User: Here are the two sequences.
Target, acyl carrier protein from Rothia (possibly one domain of it): MSLDQLKELLASYLPQGSQDLDPFSSIFDAGLDSMGAFLLLDDLAAAGYQIEFTDFVAHPTLQFLREATA
Starting binder, an antibody Fv: VH: EVQLVESGGGLVQPGGSLKLSCAASGFTIRNLSVHWVRQASGKGLEWVGRIESKILGLATAYAASMRGRLTISRDDSKNTAFLQMNSLKSDDTAMYYCVIANYPQITQWGQGTLVTVSS VL: DIVMTQSPLSLSVTPGEPASISCRSSQSVLWPLGLQLLEWYLQKPGQSPQPLIYLASKRASGVPDRFSGSGSGTDFTLKIIRVEAEDAGTYYCMQSLEDPYTFGQGTRLEIK

The predicted pose of the binder on its target:
């Protein structure tokens, strides 16, 4: 998935939207909480991309998600 | 349908080697760690090791009791992980399960493959 | 290694009665975001283990509402509100915070 596709998916889980997300910055620092992280990974699983929750918590960036959805 | 199927178990002599397979279907293991857990007859569960995804460098970890005797590997193009066991001992006799943590989905266990180490 | 200690090791329960199983870890299993890396499994006779609870308190898919998990840090509990015959088997807790992953010794639940 592209950065733009991932930002679109994240937008509903972030208080300030996803437009200003730096690909290497923590998405938790942008306001994603544990419930939002579960919902995001559930959405990605429905699209065919399995991602371990604990791997995302350890690497909580758009760059990691882009690599995991390549 | 989500499934893990282990294979490659059997009877081996002490000092022998065996390679187990764990084939996944209904989901892709590419981004998931694959774990091996064993259970001797009438005993509890023992984690024996793991291999991480390629994105995380295929890093492996092993239980101390098995260190130096195991190699865990994966072939993501075949959606399969492997457990190579060497220098087998009689106390390695157990059912061997592969296990995938699939958050936010359910953790999946295979049905197991029996390894018997006997002279 | 984190040692996981279950109690009781064996439990016999009349159908329709509650059951409670304790799991204690030798150190905290707390992860970032307040996550407790503690899981519960049921192994029915002759079967592979099946997931019941993950992250200490979340029911795995298809697990009936009569099962609940609670606790934090080092002290965790699995409760069954009304035990049914199909609940017979061995229950294991497991920590996944650090290597090696470790299991409790198991609690055998029998139905009278």
């Amino acid at each position: 998935m592209s950065l733009d596709q991932l930002k679109e998916l994240l937008a509903s889980y972030l208080p300030q939207g996803s437009q200003d997300l730096d690909p290497f910055s923590s998405i938790f620092d942008a306001g994603l909480d544990s419930m939002g992280a579960f919902l995001l990974l559930d959405d990605l699983a429905a699209a065919g991309y399995q991602i371990e929750f604990t791997d995302f918590v350890a690497h909580p960036t758009l760059q990691f998600l882009r690599e995991a959805t390549a | 349908e989500v499934q893990l199927v282990e294979s490659g178990g059997g009877l081996v002599q002490p000092g022998g080697s065996l390679k187990l397979s764990c084939a996944a279907s209904g989901f892709t293991i590419r981004n998931l760690s694959v774990h091996w857990v064993r259970q001797a007859s009438g005993k509890g569960l023992e984690w024996v090791g793991r291999i991480e995804s390629k994105i995380l460098g295929l890093a492996t970890a092993y239980a101390a009791s098995m260190r130096g005797r195991l190699t865990i590997s994966r072939d993501d193009s075949k959606n399969t992980a492997f457990l190579q066991m060497n220098s087998l001992k009689s106390d390695d006799t157990a059912m061997y399960y592969c296990v995938i943590a699939n958050y936010p989905q359910i953790t999946q266990w295979g049905q197991g493959t029996l390894v018997t180490v006997s002279s | 290694d984190i040692v996981m200690t279950q109690s009781p090791l064996s439990l016999s329960v009349t159908p329709g009665e509650p059951a409670s199983i304790s799991c204690r870890s030798s150190q905290s299993v707390l992860w970032p975001l307040g996550l407790q890396l503690l899981e519960w499994y049921l192994q029915k006779p002759g079967q592979s283990p099946q997931p019941l609870i993950y992250l200490a308190s979340k029911r795995a898919s298809g697990v009936p509402d009569r099962f609940s998990g609670s606790g934090s840090g080092t002290d965790f509990t699995l409760k069954i509100i009304r035990v049914e015959a199909e609940d017979a088997g061995t229950y294991y807790c497991m920590q996944s915070l650090e290597d090696p992953y470790t299991f409790g010794q198991g609690t055998r639940l029998e139905i009278k």
Where does the binder sit on the target?

Reply: On a greasy patch with an acidic rim. The target offers Phe28, Phe38, Leu41, Phe53, Val57 and Phe64 from its helices, with Asp42, Asp55 and Glu67 among them, while a loop carries Gln50, Ile51 and Glu52. Structures and binding outcomes here are all computed inferences; none has been observed in an experiment. Binder residues carry the prefix H: or L: and are numbered sequentially along each chain, not by an antibody scheme.

User: And what does the starting binder do there?

Reply: In the heavy chain's first loop, CDR-H1, the side chains of H:Arg30 and H:Asn31 hydrogen-bond to the target's backbone around Ala68. H:Ile55 and H:Leu56 in CDR-H2 cover Phe64, Ala68 and His59. The light chain lays L:Trp31, L:Leu33, L:Leu35 and L:Leu55 over the target's Val57, Phe28, Phe53 and Phe38.

User: Take L:L35N/L:L55M first. What is at stake?

Reply: L:Leu35 in CDR-L1 packs against the target's Phe53, and L:Leu55 in CDR-L2 against Phe38. The design ranks far worse than the start, which remains the running best. The model finds no reliable placement for the new side chains, so there are no new contacts to read. Polar Asn probably suits a phenylalanine surface poorly, but the pair was tried together and the blame can't be divided.

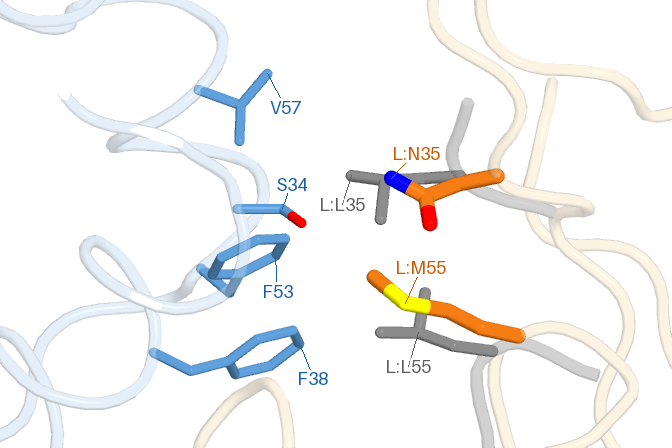
Close-up of L:L35N and L:L55M laid onto the earlier design's pose, with the old side chains in gray, the new ones in orange and the target's Ser34, Phe38, Phe53 and Val57 in blue. In every panel, a dashed line is a polar contact in that particular model; the discussion ignores those that don't recur across predictions.

User: Now the heavy chain: H:R30I/H:N31K/H:I55F.

Reply: Two of these alter the polar grip of CDR-H1: H:Arg30 bonds to the backbone of Ala68, H:Asn31 to the backbones of Gln50 and Ala68. The third enlarges H:Ile55, which nestles against the target's Phe64, Glu67 and Ala68. The combination is predicted to be strongly damaging, so the start stands. Its binding pose can't be trusted. One plausible factor is that Ile at position 30 cannot make the hydrogen bond that Arg made.

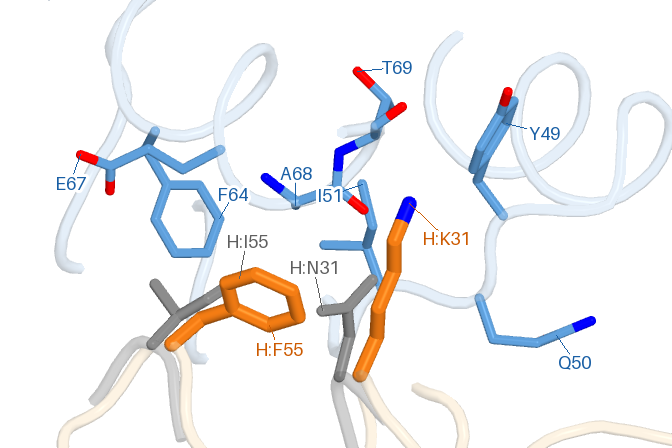
Close-up of H:N31K and H:I55F laid onto the earlier design's pose, near the target's Tyr49, Gln50, Ile51, Phe64, Glu67, Ala68 and Thr69.

User: If Asn is too polar for position 35, what about an aromatic? I mean L:L35F/L:L37S.

Reply: L:Leu35 still faces the target's Phe53, while L:Leu37 only grazes Thr54. By the score this design is inferior to the start, though not by the widest of margins, and the running best is unchanged. Again the model commits to no dependable arrangement. Phe is bulkier than Leu and may not fit, but the Ser edit came with it, so that is only a suspicion.

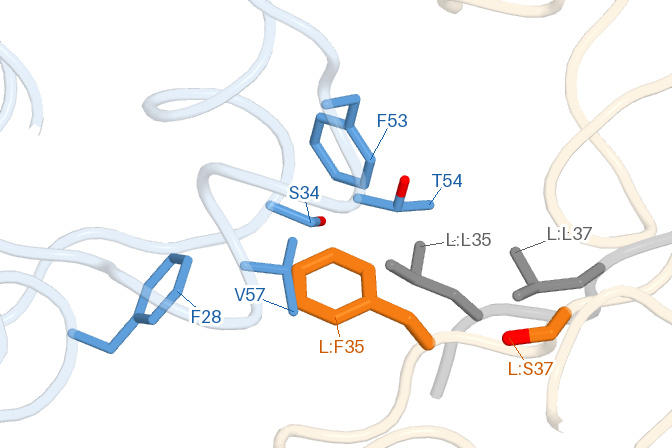
Close-up of L:L35F and L:L37S, with the target's Phe28, Ser34, Phe53, Thr54 and Val57.

User: Next is L:L33W/L:Y54R.

Reply: L:Leu33, in CDR-L1, sits among the target's Phe28, Ser34 and Val57. L:Tyr54 is a framework residue that lies against Phe38. With both replaced, the design ranks far worse, and the start is kept. No credible pose emerges. Trp may be too large for the space Leu fills, and Arg puts a charge where an aromatic ring met Phe38; either could contribute.

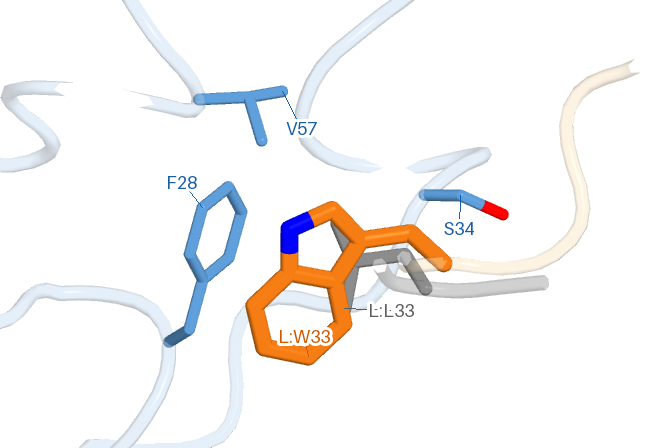
Close-up of L:L33W beside the target's Phe28, Ser34 and Val57.

User: What about the tip of CDR-H3, with H:N102Q/H:Y103F?

Reply: Both old residues make only slight contact, H:Asn102 with the target's Gln50 and H:Tyr103 with Phe53. These are small changes, yet the design ranks worse and the start holds its place. The predicted complex is too uncertain to show what the new side chains do. Phe lacks Tyr's hydroxyl, but with so little contact beforehand the interface doesn't really explain the loss.

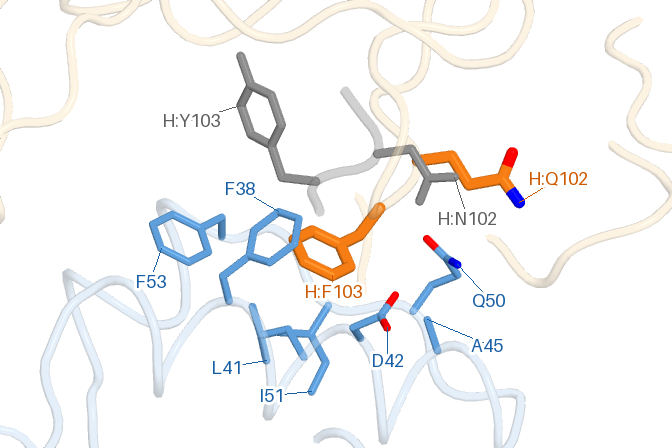
Close-up of H:Y103F and H:N102Q, with the target's Phe38, Leu41, Asp42, Ala45, Gln50, Ile51 and Phe53.

User: Back to CDR-H1, then: H:R30N/H:L32K.

Reply: H:Arg30 holds the backbone of the target's Ala68, and H:Leu32 rests on Gln50. This edit is predicted to be heavily damaging, and the start remains the running best. No pose is firm enough to interpret. Asn is shorter than Arg and may not reach the same backbone, while Lys gives up Leu's greasy surface. The two effects can't be separated.

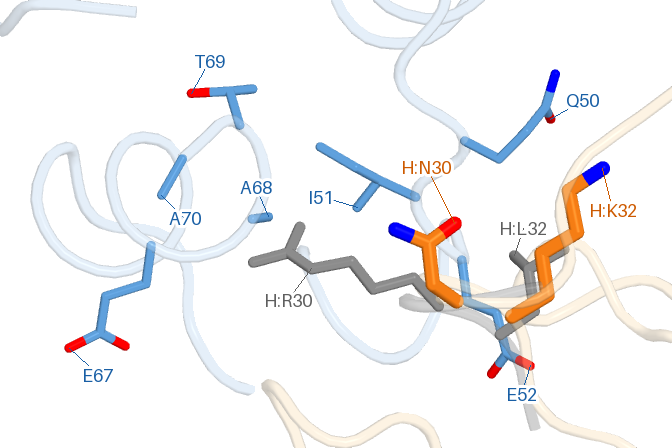
Close-up of H:L32K and H:R30N laid onto the earlier design's pose, near the target's Gln50, Ile51, Glu52, Glu67, Ala68, Thr69 and Ala70.

User: Positions 102 and 103 again, with different residues: H:T28N/H:N102L/H:Y103W.

Reply: All three old residues are marginal: H:Thr28 and H:Asn102 brush the target's Gln50, and H:Tyr103 brushes Phe53. This time the design ranks better and becomes the running best, so all three edits are carried forward. H:Trp103 now packs against Phe38, Leu41 and Phe53 and hydrogen-bonds to Asp42, while H:Leu102 covers Gln50. H:Asn28 has no lasting contact. Nearby, H:Pro104 loses Phe38 and H:Gln105 loses its bond to Asp42, so Trp seems to take over both roles. A large aromatic that can also hydrogen-bond plausibly suits this mixed spot.

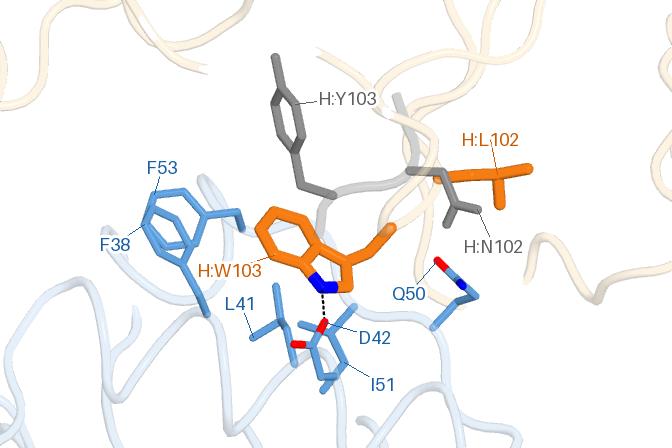
Close-up of H:Y103W and H:N102L, with the target's Phe38, Leu41, Asp42, Gln50, Ile51 and Phe53.

User: On that background, H:S33I/H:E52R?

Reply: H:Ser33 makes a backbone hydrogen bond to the target's Glu52. H:Glu52, in CDR-H2, is a different residue that happens to share the number, and it has no steady partner. The pair is predicted to be advantageous, and both edits join the running best. H:Ile33 keeps the backbone bond and adds side-chain packing on the target's Glu52, H:Leu32 now touches that residue too, and H:Arg52 forms a salt bridge with Asp55. Exchanging a negative charge for a positive one near an acidic residue is the likeliest help, though Ile may share the credit.

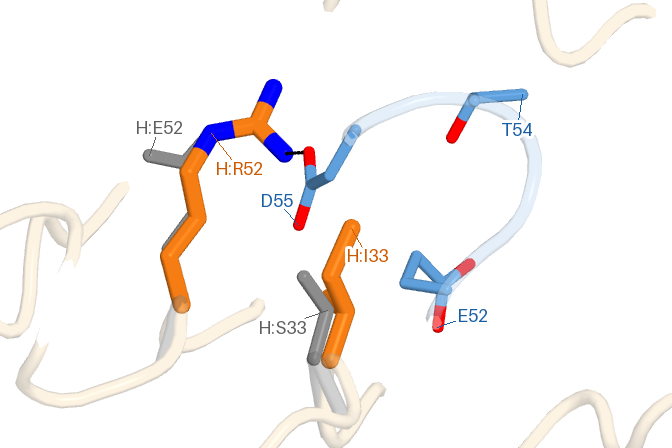
Close-up of H:S33I and H:E52R, with the target's Glu52, Thr54 and Asp55.

User: Now the light chain, L:W31F/L:L97V.

Reply: L:Trp31 leans on the target's Val57. L:Leu97, in CDR-L3, has no steady contact, and neither does the Val that replaces it. The design is superior by the score, so Phe31 and Val97 are both kept in the running best. L:Phe31 still packs on Val57 and gains Thr54. A smaller aromatic may settle better here, but how much Val97 matters is unknown.

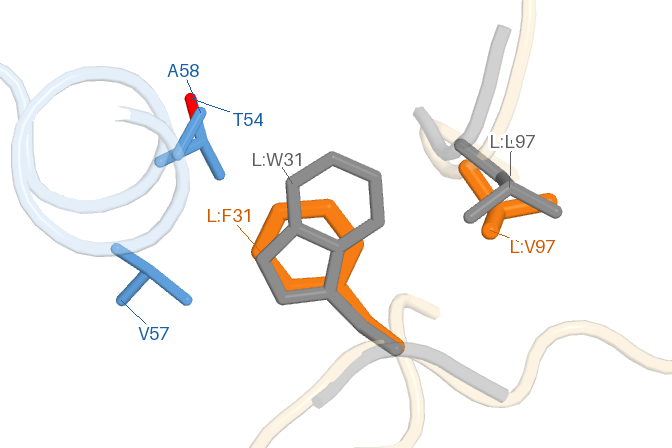
Close-up of L:W31F and L:L97V, with the target's Thr54, Val57 and Ala58.

User: Does more bulk help deeper in CDR-H3? Say H:A101I/H:Q105S.

Reply: H:Ala101 comes close to the target's Glu52 and H:Gln105 to Phe53, both lightly. The design ranks worse than the running best, and neither edit is kept. H:Ile101 has the same faint contact as Ala, and H:Ser105 has none that lasts. Those small differences don't account for the drop.

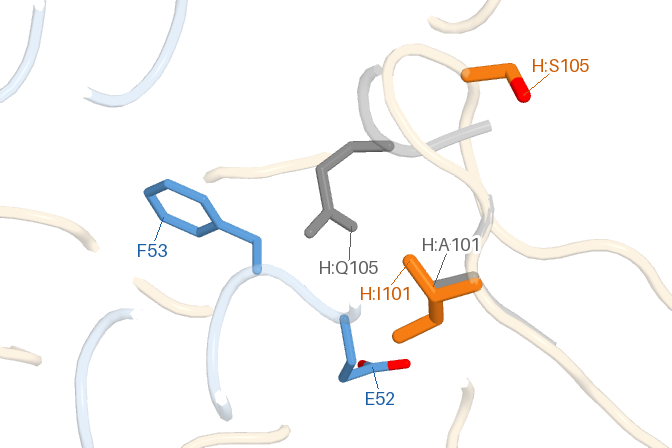
Close-up of H:A101I and H:Q105S, with the target's Glu52 and Phe53.

User: There's an aspartate beside H:Trp103, so would arginine do better? The edit is H:R30K/H:L56S/H:W103R.

Reply: H:Arg30 now bonds to the backbones of the target's Glu67 and Ala68, H:Leu56 packs on Asp55, His59 and Phe64, and H:Trp103 covers Phe38, Leu41 and Phe53 while bonding to Asp42. The design ranks far worse, and the running best is untouched. H:Arg103 does form a salt bridge with Asp42, but contact with Phe53 is gone. H:Lys30 shifts to the backbone of Ala70, and H:Ser56 swaps its packing for a hydrogen bond to Asp55. The likely lesson is that added polar bonds don't repay lost greasy contact, though three edits share the result.

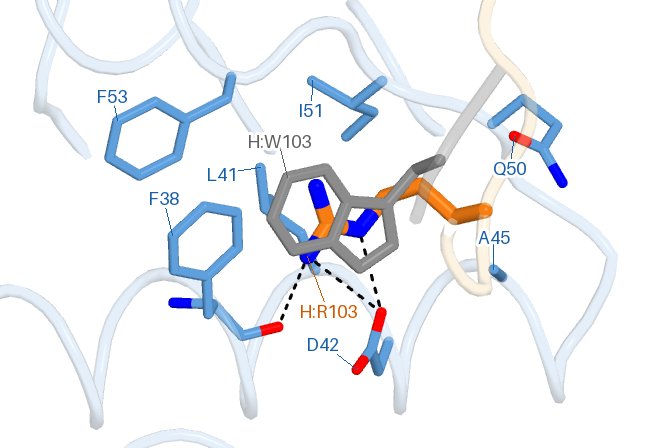
Close-up of H:W103R, with the target's Phe38, Leu41, Asp42, Ala45, Gln50, Ile51 and Phe53.

User: Then a larger greasy residue in CDR-H2, H:I55W/H:A101R?

Reply: H:Ile55 packs on the target's Phe64, Glu67 and Ala68; H:Ala101 only skims Glu52. This design is inferior by the score, and the running best stays. H:Trp55 keeps Glu67 and Ala68 but loses Phe64, and H:Arg101 gains just a glancing touch on Thr54. Around them, H:Arg30 lets go of the backbone of Ala68 and H:Leu56 loses Phe64. Trp is probably too big to sit where Ile did.

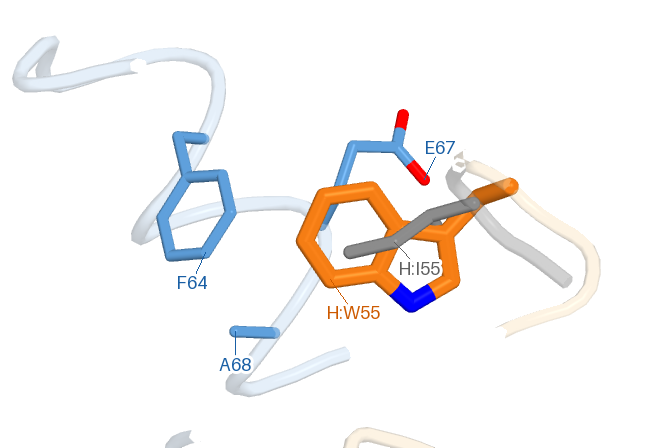
Close-up of H:I55W, with the target's Phe64, Glu67 and Ala68.

User: What if two earlier positions are partly reversed, with H:I33S/H:W103Y?

Reply: H:Ile33 packs on the target's Glu52 and Asp55 as well as making its backbone bond, and H:Trp103 has the contacts described before. The design ranks worse, so Ile33 and Trp103 remain in the running best. H:Ser33 retains only the backbone bond. H:Tyr103 still reaches Phe38, Leu41 and Asp42, but not Phe53. Both new side chains offer less greasy surface, which fits the loss without showing which matters more.

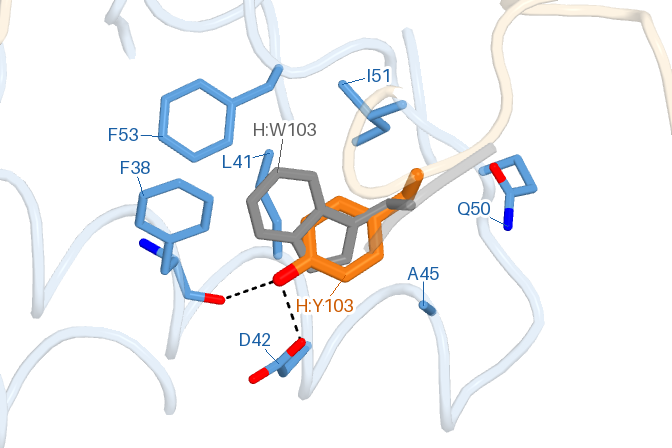
Close-up of H:W103Y, with the target's Phe38, Leu41, Asp42, Ala45, Gln50, Ile51 and Phe53.

User: And H:N31K/H:L32Y/H:L56N?

Reply: H:Asn31 bonds to the backbones of the target's Gln50 and Ala68 and packs on Ile51. H:Leu32 lies on Gln50 and Glu52, and H:Leu56 on Asp55, His59 and Phe64. The prediction is severe damage, and the running best is retained. The modelled complex is no longer dependable, so the new contacts are unknown. Swapping Leu56 for polar Asn probably costs packing, but Lys31 and Tyr32 may be just as much to blame.

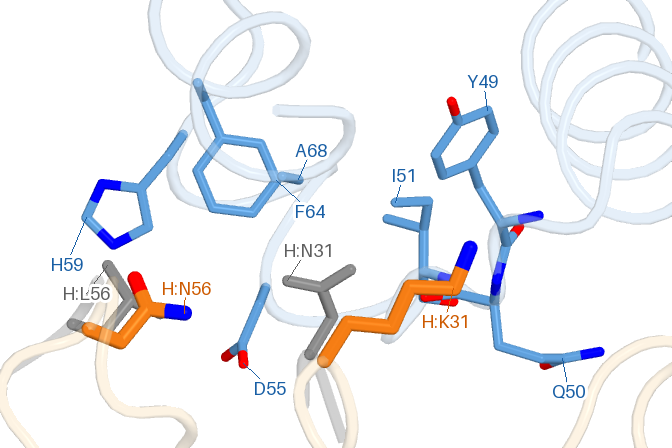
Close-up of H:N31K and H:L56N laid onto the earlier design's pose, near the target's Tyr49, Gln50, Ile51, Asp55, His59, Phe64 and Ala68.

User: Try H:L58Y/H:Q105S/L:K58I.

Reply: H:Leu58 has no steady contact, H:Gln105 lightly meets the target's Phe53, and L:Lys58 in CDR-L2 packs on Phe38. The trio is predicted to be tolerated: it ranks about level with the running best, which is left as it was. L:Ile58 still packs on Phe38, and neither H:Tyr58 nor H:Ser105 finds a lasting partner. Little changes at the interface, in keeping with the flat result. Since H:Q105S is tolerated in this company, H:A101I becomes the likelier culprit in the earlier pair.

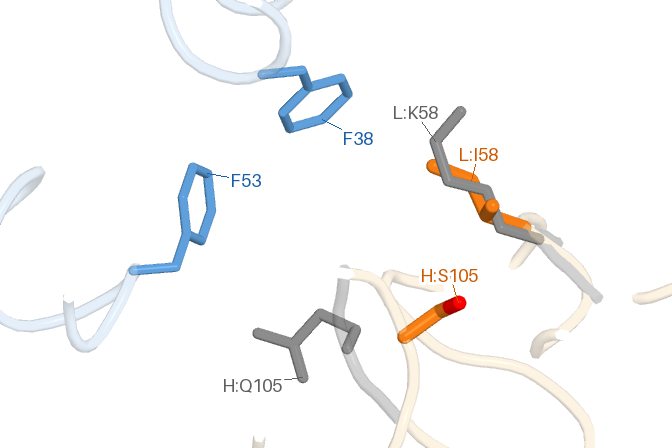
Close-up of L:K58I and H:Q105S, with the target's Phe38 and Phe53.

User: How about H:L102Y/L:L33K?

Reply: H:Leu102 packs on the target's Gln50, and L:Leu33 on Phe28 and Ser34. The design ranks worse and is set aside. H:Tyr102 still covers Gln50. L:Lys33 packs on Phe28 and makes a backbone hydrogen bond to Ser34, while neighboring L:Pro32 loses Val57. A charged side chain is probably a poor match for this greasy pocket, though Tyr102 can't be cleared.

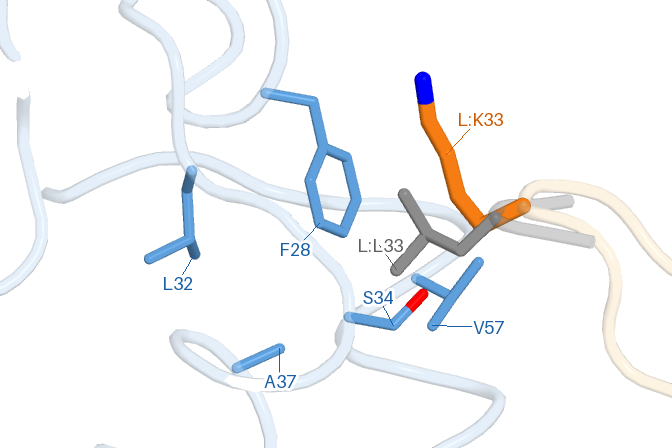
Close-up of L:L33K, with the target's Phe28, Leu32, Ser34, Ala37 and Val57.

User: And a negative charge at 103, H:W103D/L:F31M?

Reply: H:Trp103 spans the target's Phe38, Leu41, Phe53 and Asp42; L:Phe31 packs on Thr54 and Val57. The design falls far behind the running best, which stands. No trustworthy pose survives. H:Asp103 would give up the aromatic surface and bring a negative charge toward Asp42, a likely source of trouble, although L:Met31 changed alongside it.

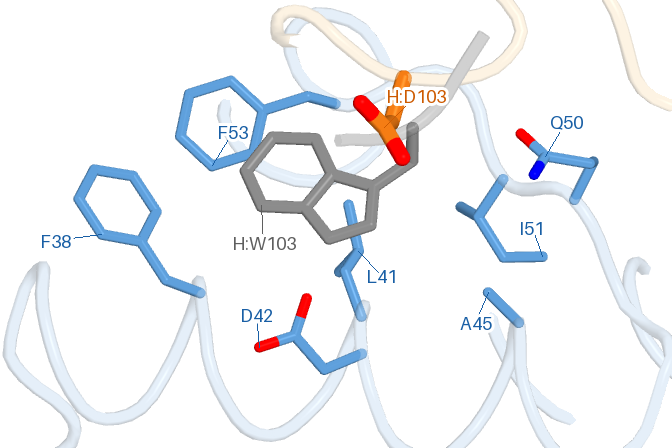
Close-up of H:W103D laid onto the earlier design's pose, near the target's Phe38, Leu41, Asp42, Ala45, Gln50, Ile51 and Phe53.

User: What about H:L56V/H:L102A/L:L33Y?

Reply: All three start as leucines in contact: H:Leu56 with the target's Asp55, His59 and Phe64, H:Leu102 with Gln50, and L:Leu33 with Phe28 and Ser34. Together the changes are predicted to be very damaging, and the running best is kept. H:Val56 holds only Asp55, H:Ala102 hardly meets Gln50, and L:Tyr33 trades Ser34 for Val57. The two smaller heavy-chain residues probably leave surface uncovered, but no single edit can be singled out.

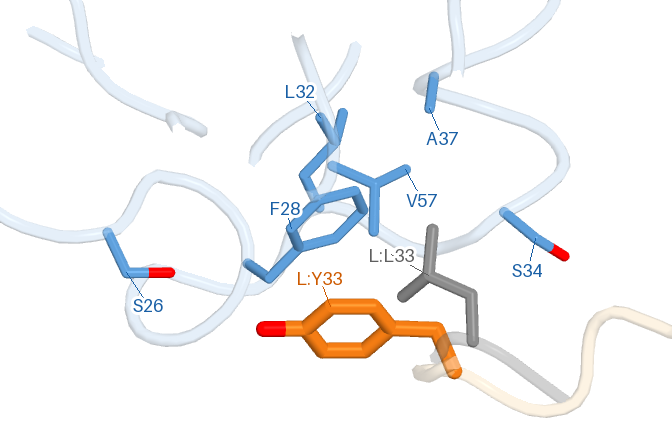
Close-up of L:L33Y, with the target's Ser26, Phe28, Leu32, Ser34, Ala37 and Val57.

User: So which design comes out on top overall?

Reply: The one carrying H:T28N/H:S33I/H:E52R/H:N102L/H:Y103W and L:W31F/L:L97V. It ranks far better than the start, and its modelled interface is confident.
Best design: VH: EVQLVESGGGLVQPGGSLKLSCAASGFNIRNLIVHWVRQASGKGLEWVGRIRSKILGLATAYAASMRGRLTISRDDSKNTAFLQMNSLKSDDTAMYYCVIALWPQITQWGQGTLVTVSS VL: DIVMTQSPLSLSVTPGEPASISCRSSQSVLFPLGLQLLEWYLQKPGQSPQPLIYLASKRASGVPDRFSGSGSGTDFTLKIIRVEAEDAGTYYCMQSVEDPYTFGQGTRLEIK

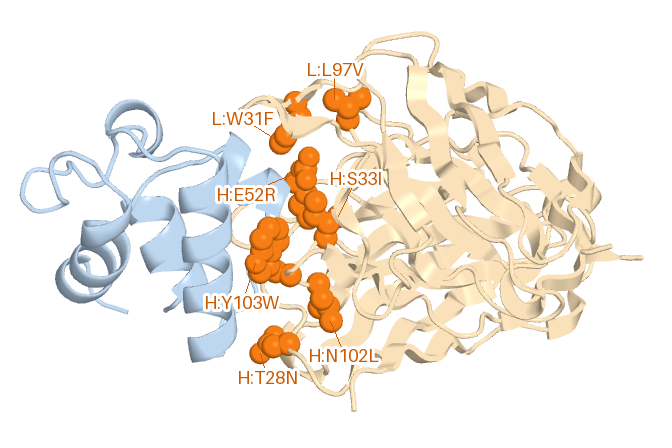
The whole final complex, with the target in pale blue, the binder in pale orange and the side chains that differ from the start as orange spheres.

User: What does this target want from a binder?

Reply: The predictions favor a greasy core with a few well-placed polar grips. At H:103, Trp is the best residue tried: Tyr, Phe, Arg and Asp all appear in lower-ranked designs, and even a salt bridge to the target's Asp42 doesn't rescue Arg. H:Leu56 and L:Leu33 look best left as Leu, since every replacement tried, polar or bulky, came with a loss. H:Ile55 likewise seems to prefer its medium size to Phe or Trp, and L:Leu35 did worse as Asn or Phe. Leu at H:102 and Phe at L:31 both arrived in winning combinations.

For polar contacts, keep H:Arg30 and H:Asn31, whose side chains hold the target's backbone near Ala68, and place a positive charge at H:52 to meet Asp55. Avoid adding charge simply because the rim is acidic: Lys at H:31, H:32 or L:33 appears only in losing designs. H:105 and L:58 look more forgiving. Nearly all of this comes from edits made together, so treat each position's lesson as a strong hint, not an isolated effect.